# Reshaping a minibinder against a YopX domain protein

We begin with an 85-residue minibinder that lays its second helix across its target, a bacterial YopX protein domain-containing protein. Every structure and binding outcome here is a computational estimate, and none has been measured.

Here is the target: MRLNEFRVYCEFEINGRLEKCMESPASWFLLTQAGTLLSYGPLEMPQPLGKKYKKAIPLFYTGLKDKNRKKIFEGDIIEIDDDWESGEGERGVVRWDEKNAMFRLFCYTKYGGEGWFMPENKTWMKLKIIGNIYENPDFIKN

And here is our starting design: MTVPDPDDVEVLSAFITEAGILVAVVEDEDGEEYSVSPANPGGDPEPDKKVTKEEFEATFASLSDDEKVNLQKIMTLAVNKLLAQ

Backbone model:
Amino acid sequence: MRLNEFRVYCEFEINGRLEKCMESPASWFLLTQAGTLLSYGPLEMPQPLGKKYKKAIPLFYTGLKDKNRKKIFEGDIIEIDDDWESGEGERGVVRWDEKNAMFRLFCYTKYGGEGWFMPENKTWMKLKIIGNIYENPDFIKN
Amino acid sequence: MTVPDPDDVEVLSAFITEAGILVAVVEDEDGEEYSVSPANPGGDPEPDKKVTKEEFEATFASLSDDEKVNLQKIMTLAVNKLLAQ
Repeated sequence: MRLNEFRVYCEFEINGRLEKCMESPASWFLLTQAGTLLSYGPLEMPQPLGKKYKKAIPLFYTGLKDKNRKKIFEGDIIEIDDDWESGEGERGVVRWDEKNAMFRLFCYTKYGGEGWFMPENKTWMKLKIIGNIYENPDFIKN
Repeated sequence: MTVPDPDDVEVLSAFITEAGILVAVVEDEDGEEYSVSPANPGGDPEPDKKVTKEEFEATFASLSDDEKVNLQKIMTLAVNKLLAQ
């Protein structure tokens, strides 16, 4: 079994309130061979996620780093250029492209353009992570 | 104390202690067997050693992000070893 690094975006209920967090590193999550997330803790045996978890999404590391040497994960928002406010700039979301079995950018413009973009590996390290779609959904909002 | 790289060890078996701690029994490239757990992420030949919660938290806080990733990978291999048994 080959293991990729991942983080986990969580939404969970505490005392009737919905709490949101990004667990990075995902130290207290385990991934079964079947692709199921388990939780555990220092004194808690591995177990299925409890009902308090309303959402738990593993987000995989691409193996690539941005221009600031930050690891690029699935769901990250990448600034292609700094022209977003003018409407001419693009922002890309790191997504797994199932058809081609690779990580690619699904890019947006402020005024509704969208499409796939495939940077070469050397191009990824010239780009900048500006957020992710779970914590910053408004960065790519149409 | 150094959490082993998951590519440099083989998980031979795994168990859960009475305290609920997941333990991986690993073998390194030199054939040395030892136990890895969240309570002893750098390895301990004596897996029955008791650790307080405060000692555990101090050990875990001392780990780098890369060591935390390595530990998580070893523990994932351990739980999958248990599920296959």

Along that helix, binder Q72 hydrogen-bonds to the backbone of target F29, and binder N80 to the backbone of target L31 and Q33. The first helix rests against target S27, W28 and P42, while binder G20, on a strand, makes a backbone hydrogen bond with target M45.

We compare each candidate with the baseline, the best design so far. All changes are in the binder.

## M to N at position 75, L to Q at position 77

On the second helix, M75 touches target Y40 and L77 touches target L3. This candidate is predicted to be strongly affinity-lowering. No reliable pose emerges, perhaps because both hydrophobic contacts turn polar.

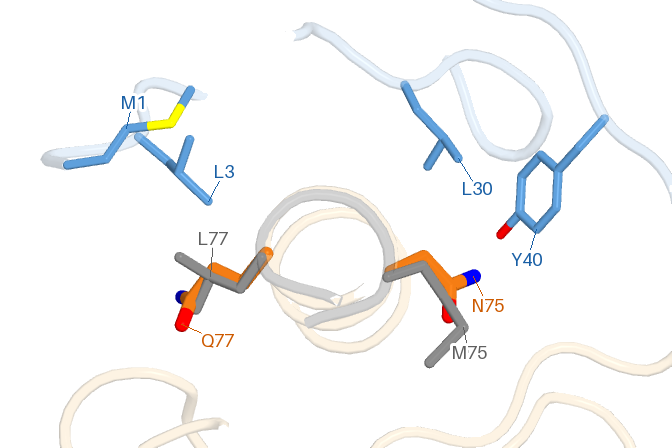
N75 and Q77 are overlaid on the baseline pose near target L3 and Y40, with old side chains gray, new ones orange and target residues blue. Each close-up shows one of several predicted models, with close polar atoms joined by dashes; some don't hold up in repeat predictions, and the text doesn't count them.

## N to S at position 80

Besides its backbone bonds, N80 rests against target T32 and Q33. Given serine, the model expects greatly diminished binding. The binder's placement becomes uncertain; serine is probably too short to make the same bonds.

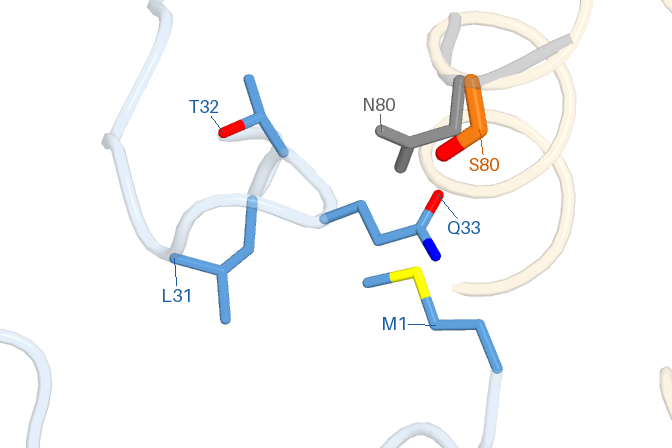
S80 is overlaid on the baseline pose beside target L31, T32 and Q33.

## K to L at position 73, N to D at position 80

K73 lies against target L3 and E5, two turns from N80 and its backbone bonds. The predicted result is a loss in binding relative to the baseline. L73 keeps only target L3, and D80 bonds to Q33 but no longer to L31. Aspartate lacks asparagine's donor group, which may explain that, though either change could contribute.

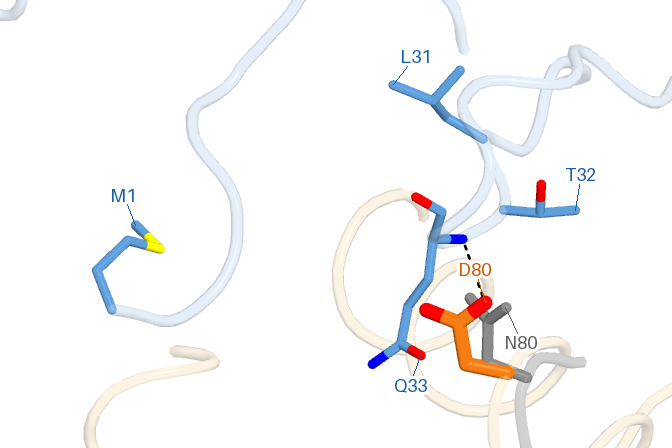
D80 replaces asparagine beside target L31, T32 and Q33.

## F to L at position 60, K to L at position 73

F60, on the first helix, meets target S27 and W28, while K73 meets L3 and E5. With both leucines, predicted affinity falls sharply. There is no dependable pose to tell us which is responsible.

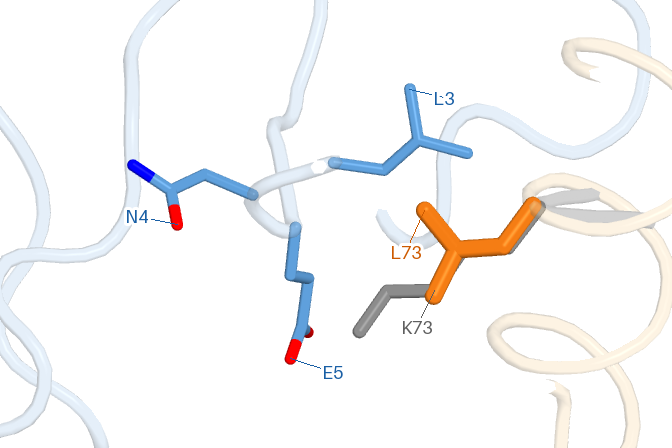
L73 is overlaid on the baseline pose near target L3 and E5.

## T to Y at position 76

Midway along the second helix, T76 nestles against target L3 and L31. In the model, tyrosine appears to compromise binding severely. No convincing complex forms, plausibly because the ring needs too much room.

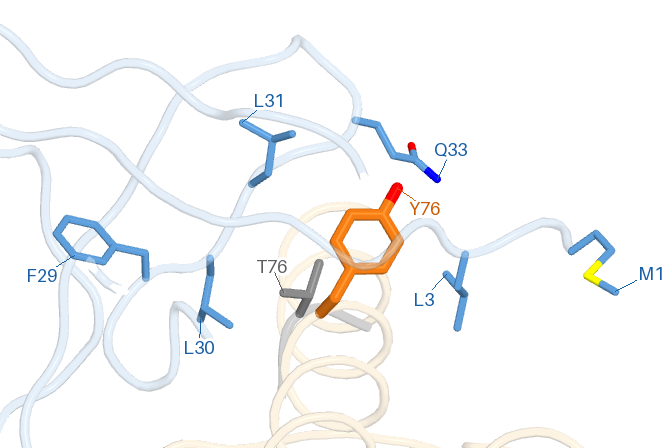
Y76 replaces threonine near target L3, F29 and L31.

## L to F at position 77, N to Q at position 80

L77 touches target L3, and N80 holds the backbone of L31 and Q33. The prediction marks this pair as strongly affinity-lowering. The pose is unresolved; a longer amide could miss its partners, or the ring could crowd target L3.

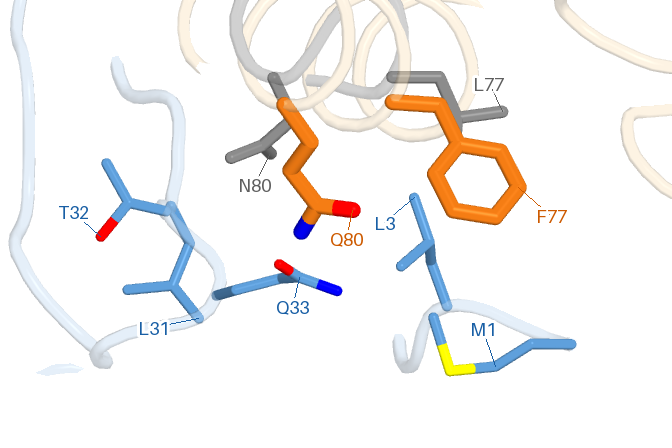
F77 and Q80 appear with target L3, L31 and Q33.

## Q to L at position 72, K to F at position 73

Q72 touches target F6 and S27 and bonds to F29, while K73 contacts L3 and E5. Given these changes, we expect much weaker binding. The model cannot place the binder securely. Leucine's side chain cannot hydrogen-bond, which may be part of the cost.

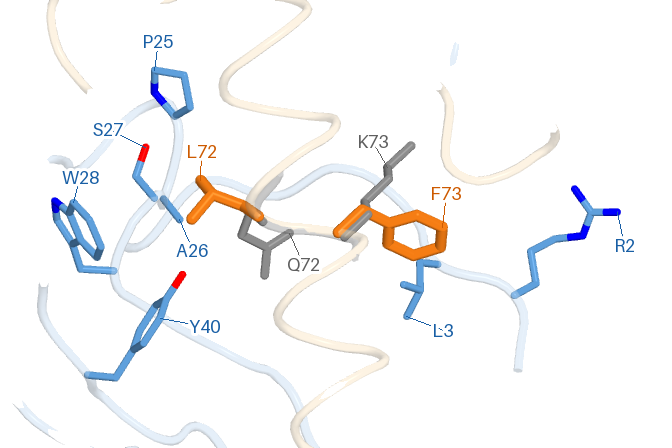
L72 and F73 are overlaid on the baseline pose near target L3 and S27.

## F to Q at position 56

F56, on the first helix, leans on target W28 and P42. Computed binding shows a large loss against the baseline. No trustworthy pose remains, suggesting that these rings need a nonpolar partner.

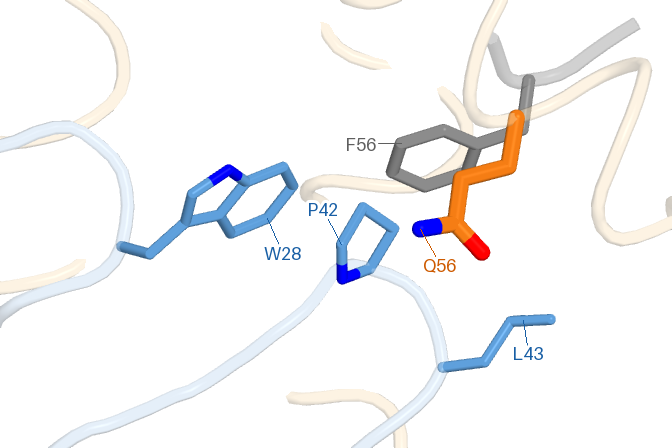
Q56 replaces phenylalanine near target W28, P42 and L43.

## N to M at position 80

We return to N80 and its bonds to target L31 and Q33. With methionine, affinity is expected to drop steeply. The pose is uncertain, probably because those bonds cannot form. Our baseline is still the starting design.

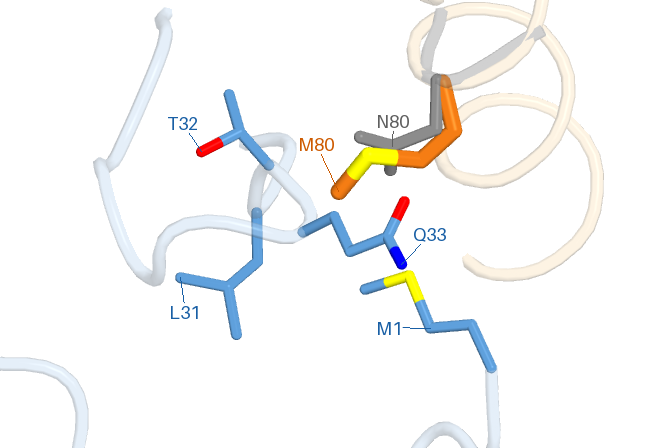
M80 is overlaid on the baseline pose beside target L31, T32 and Q33.

## F to R at position 15, F to M at position 56

F15, on the first strand, has no lasting target contact, whereas F56 touches target W28 and P42. In the model, this pair appears to boost binding, and it becomes the baseline. R15 also makes no consistent contact, and M56 meets target P42 and L43. A flexible, nonpolar chain may suit that loop, but we cannot divide the credit.

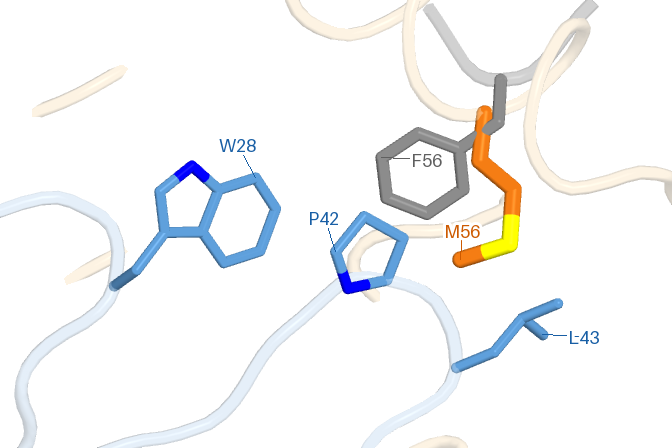
M56 replaces phenylalanine near target W28, P42 and L43.

## F to L at position 60

F60 touches target S27 and W28. This candidate is predicted to be affinity-enhancing, so we carry it forward with R15 and M56.

L60 keeps both contacts. Binder E57 gains target P42 and binder K68 gains target P25, while binder Q72 leaves target S27. Perhaps the smaller side chain lets the helices settle. Remember that this change fared badly alongside L73: that partner, or the earlier residues at 15 and 56, may explain the difference.

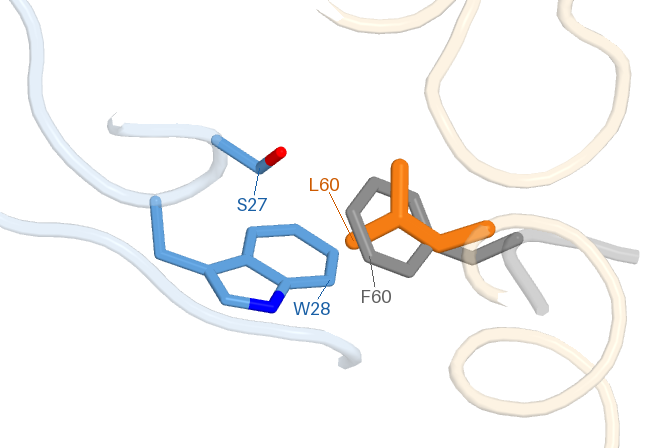
L60 replaces phenylalanine beside target S27 and W28.

## D to E at position 7, M to F at position 56

D7, in a loop, has no regular target partner, and M56 touches target P42 and L43. Given this pair, the model expects greatly diminished binding. E7 remains unengaged, and F56 meets target G41 and P42. Binder I21, P38 and E57 lose target L43, W28 and P42, respectively. That points toward methionine fitting better, although E7 could contribute.

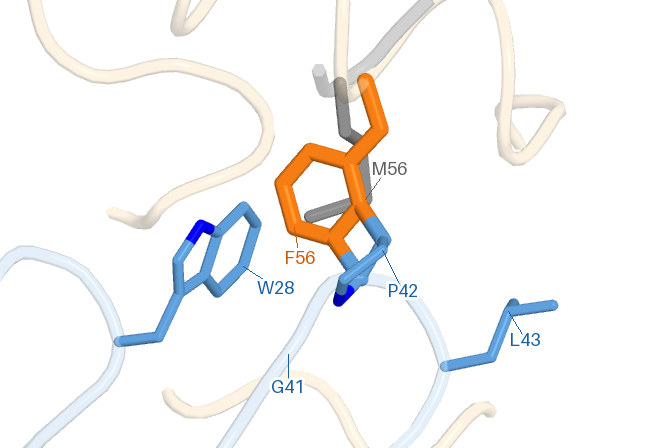
F56 replaces methionine near target G41, P42 and L43.

## I to F at position 21, P to A at position 38

I21, on the second strand, touches target L43; P38, in a loop, touches target W28 and Y40. Predicted binding falls far below the baseline.

F21 keeps its contact, but A38 only grazes target W28, Y40 and P42. Binder K53 and E57 lose target P42, binder L60 trades target S27 for P42, and binder T76 gains a bond to the target L31 backbone. Losing proline's snug fit against the aromatic rings is one plausible cause.

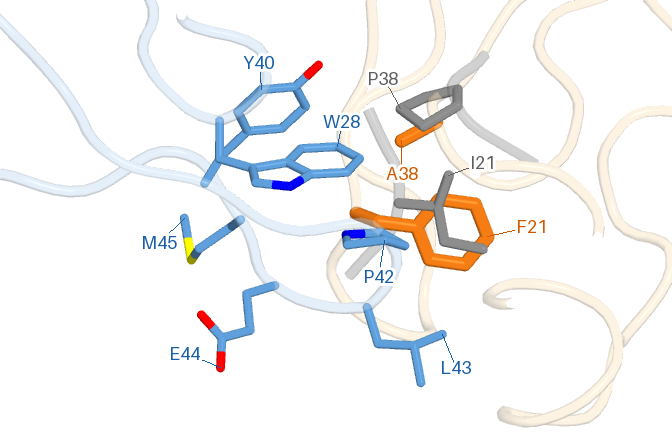
F21 and A38 appear with target W28, Y40 and L43.

## T to Q at position 76

T76 sits against target L3 and L31. With glutamine, modelled affinity decreases. Q76 touches target F6, L30 and L31 and bonds to the L31 backbone, but binder N80 loses its own bond there, and binder L77 loses target M1. The new bond seems to come at an existing one's expense.

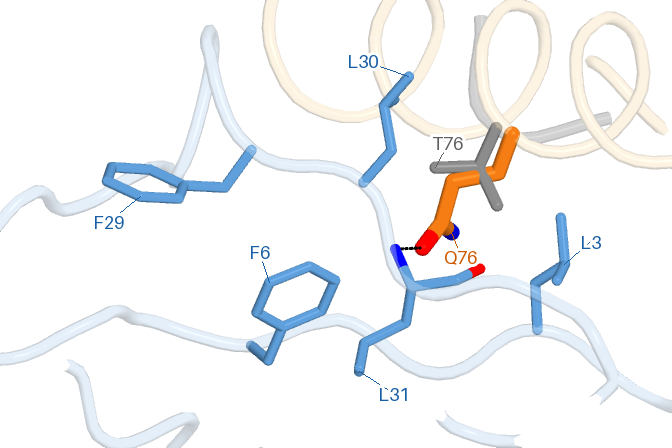
Q76 replaces threonine among target F6, L30 and L31.

## D to M at position 65, T to Y at position 76

D65, early in the second helix, touches target P25, and T76 touches L3 and L31. Computationally, these changes appear to compromise binding badly. No clear pose results; tyrosine's earlier showing alone suggests that its bulk may be enough.

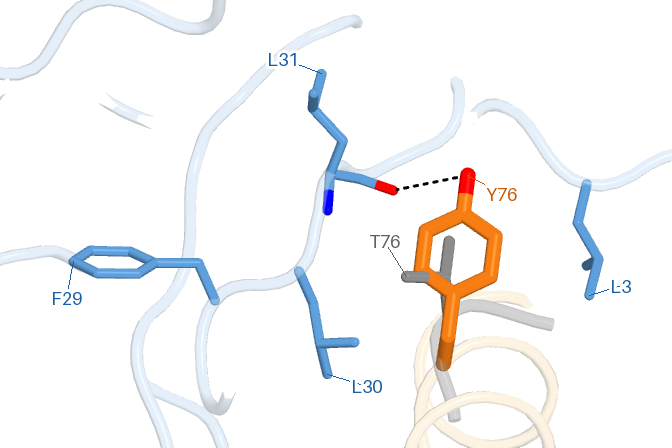
Y76 replaces threonine near target L3, L30 and L31.

## P to L at position 38, Q to W at position 72

P38 rests on target W28 and Y40, while Q72 touches F6 and bonds to F29. The prediction classes this candidate as strongly affinity-lowering. Its placement is unreliable, and either larger side chain might crowd the interface.

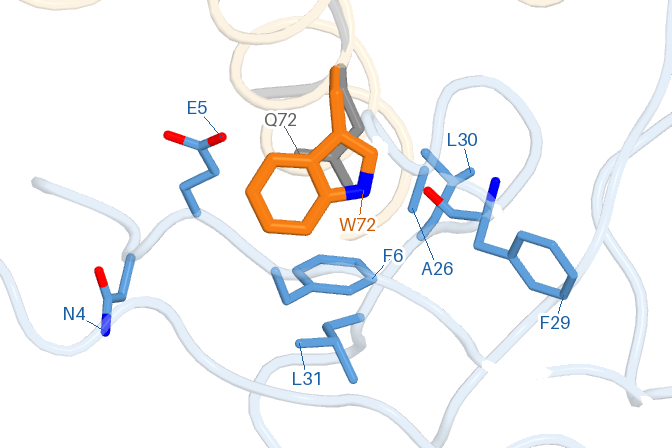
W72 is overlaid on the baseline pose near target F6 and F29.

## Q to Y at position 72

Here Q72, the partner of target F6 and F29, changes alone. Given tyrosine, we expect far weaker binding. No credible pose emerges. Every replacement tried here removes the amide, so its bond to the target backbone probably matters.

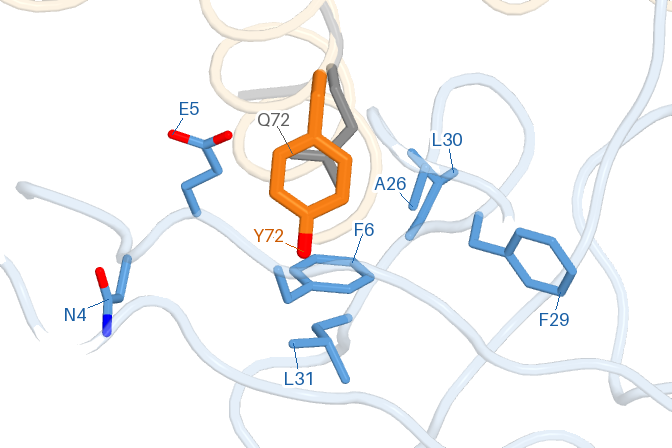
Y72 is overlaid on the baseline pose near target F6 and F29.

## What the predictions favor

The best design carries F to R at position 15, F to M at position 56 and F to L at position 60. Its interface is confidently modelled, and its predicted binding is far better than the starting design's.

Here is its sequence: MTVPDPDDVEVLSARITEAGILVAVVEDEDGEEYSVSPANPGGDPEPDKKVTKEEMEATLASLSDDEKVNLQKIMTLAVNKLLAQ

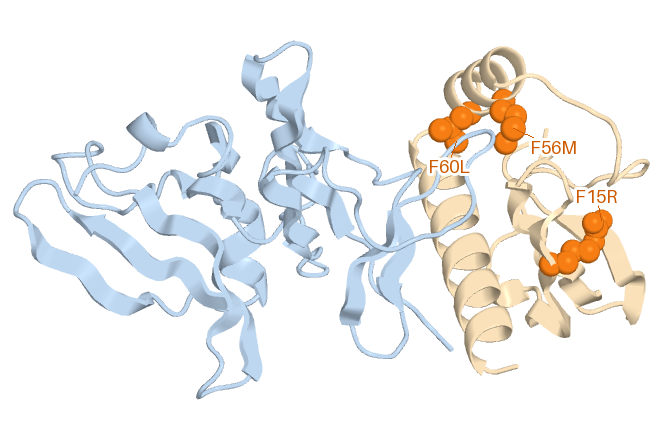
The final complex shows the target in pale blue and the binder in pale orange, with R15, M56 and L60 as orange spheres.

So what does this target want? The predictions favor binder amides that reach its backbone, Q72 and N80, with a compact T76 between them. Around target W28 and the loop from Y40 to L43, they favor nonpolar partners: binder L60 and, on evidence from paired changes, M56 and P38. Binder R15 arrives with M56, and the contacts reveal no role for it.

The best design also keeps hydrophobic I21, M75 and L77, tested only in pairs, and the untested backbone bond from G20. The predictions argue against replacing either amide, putting a larger side chain at 76, or making 56 polar.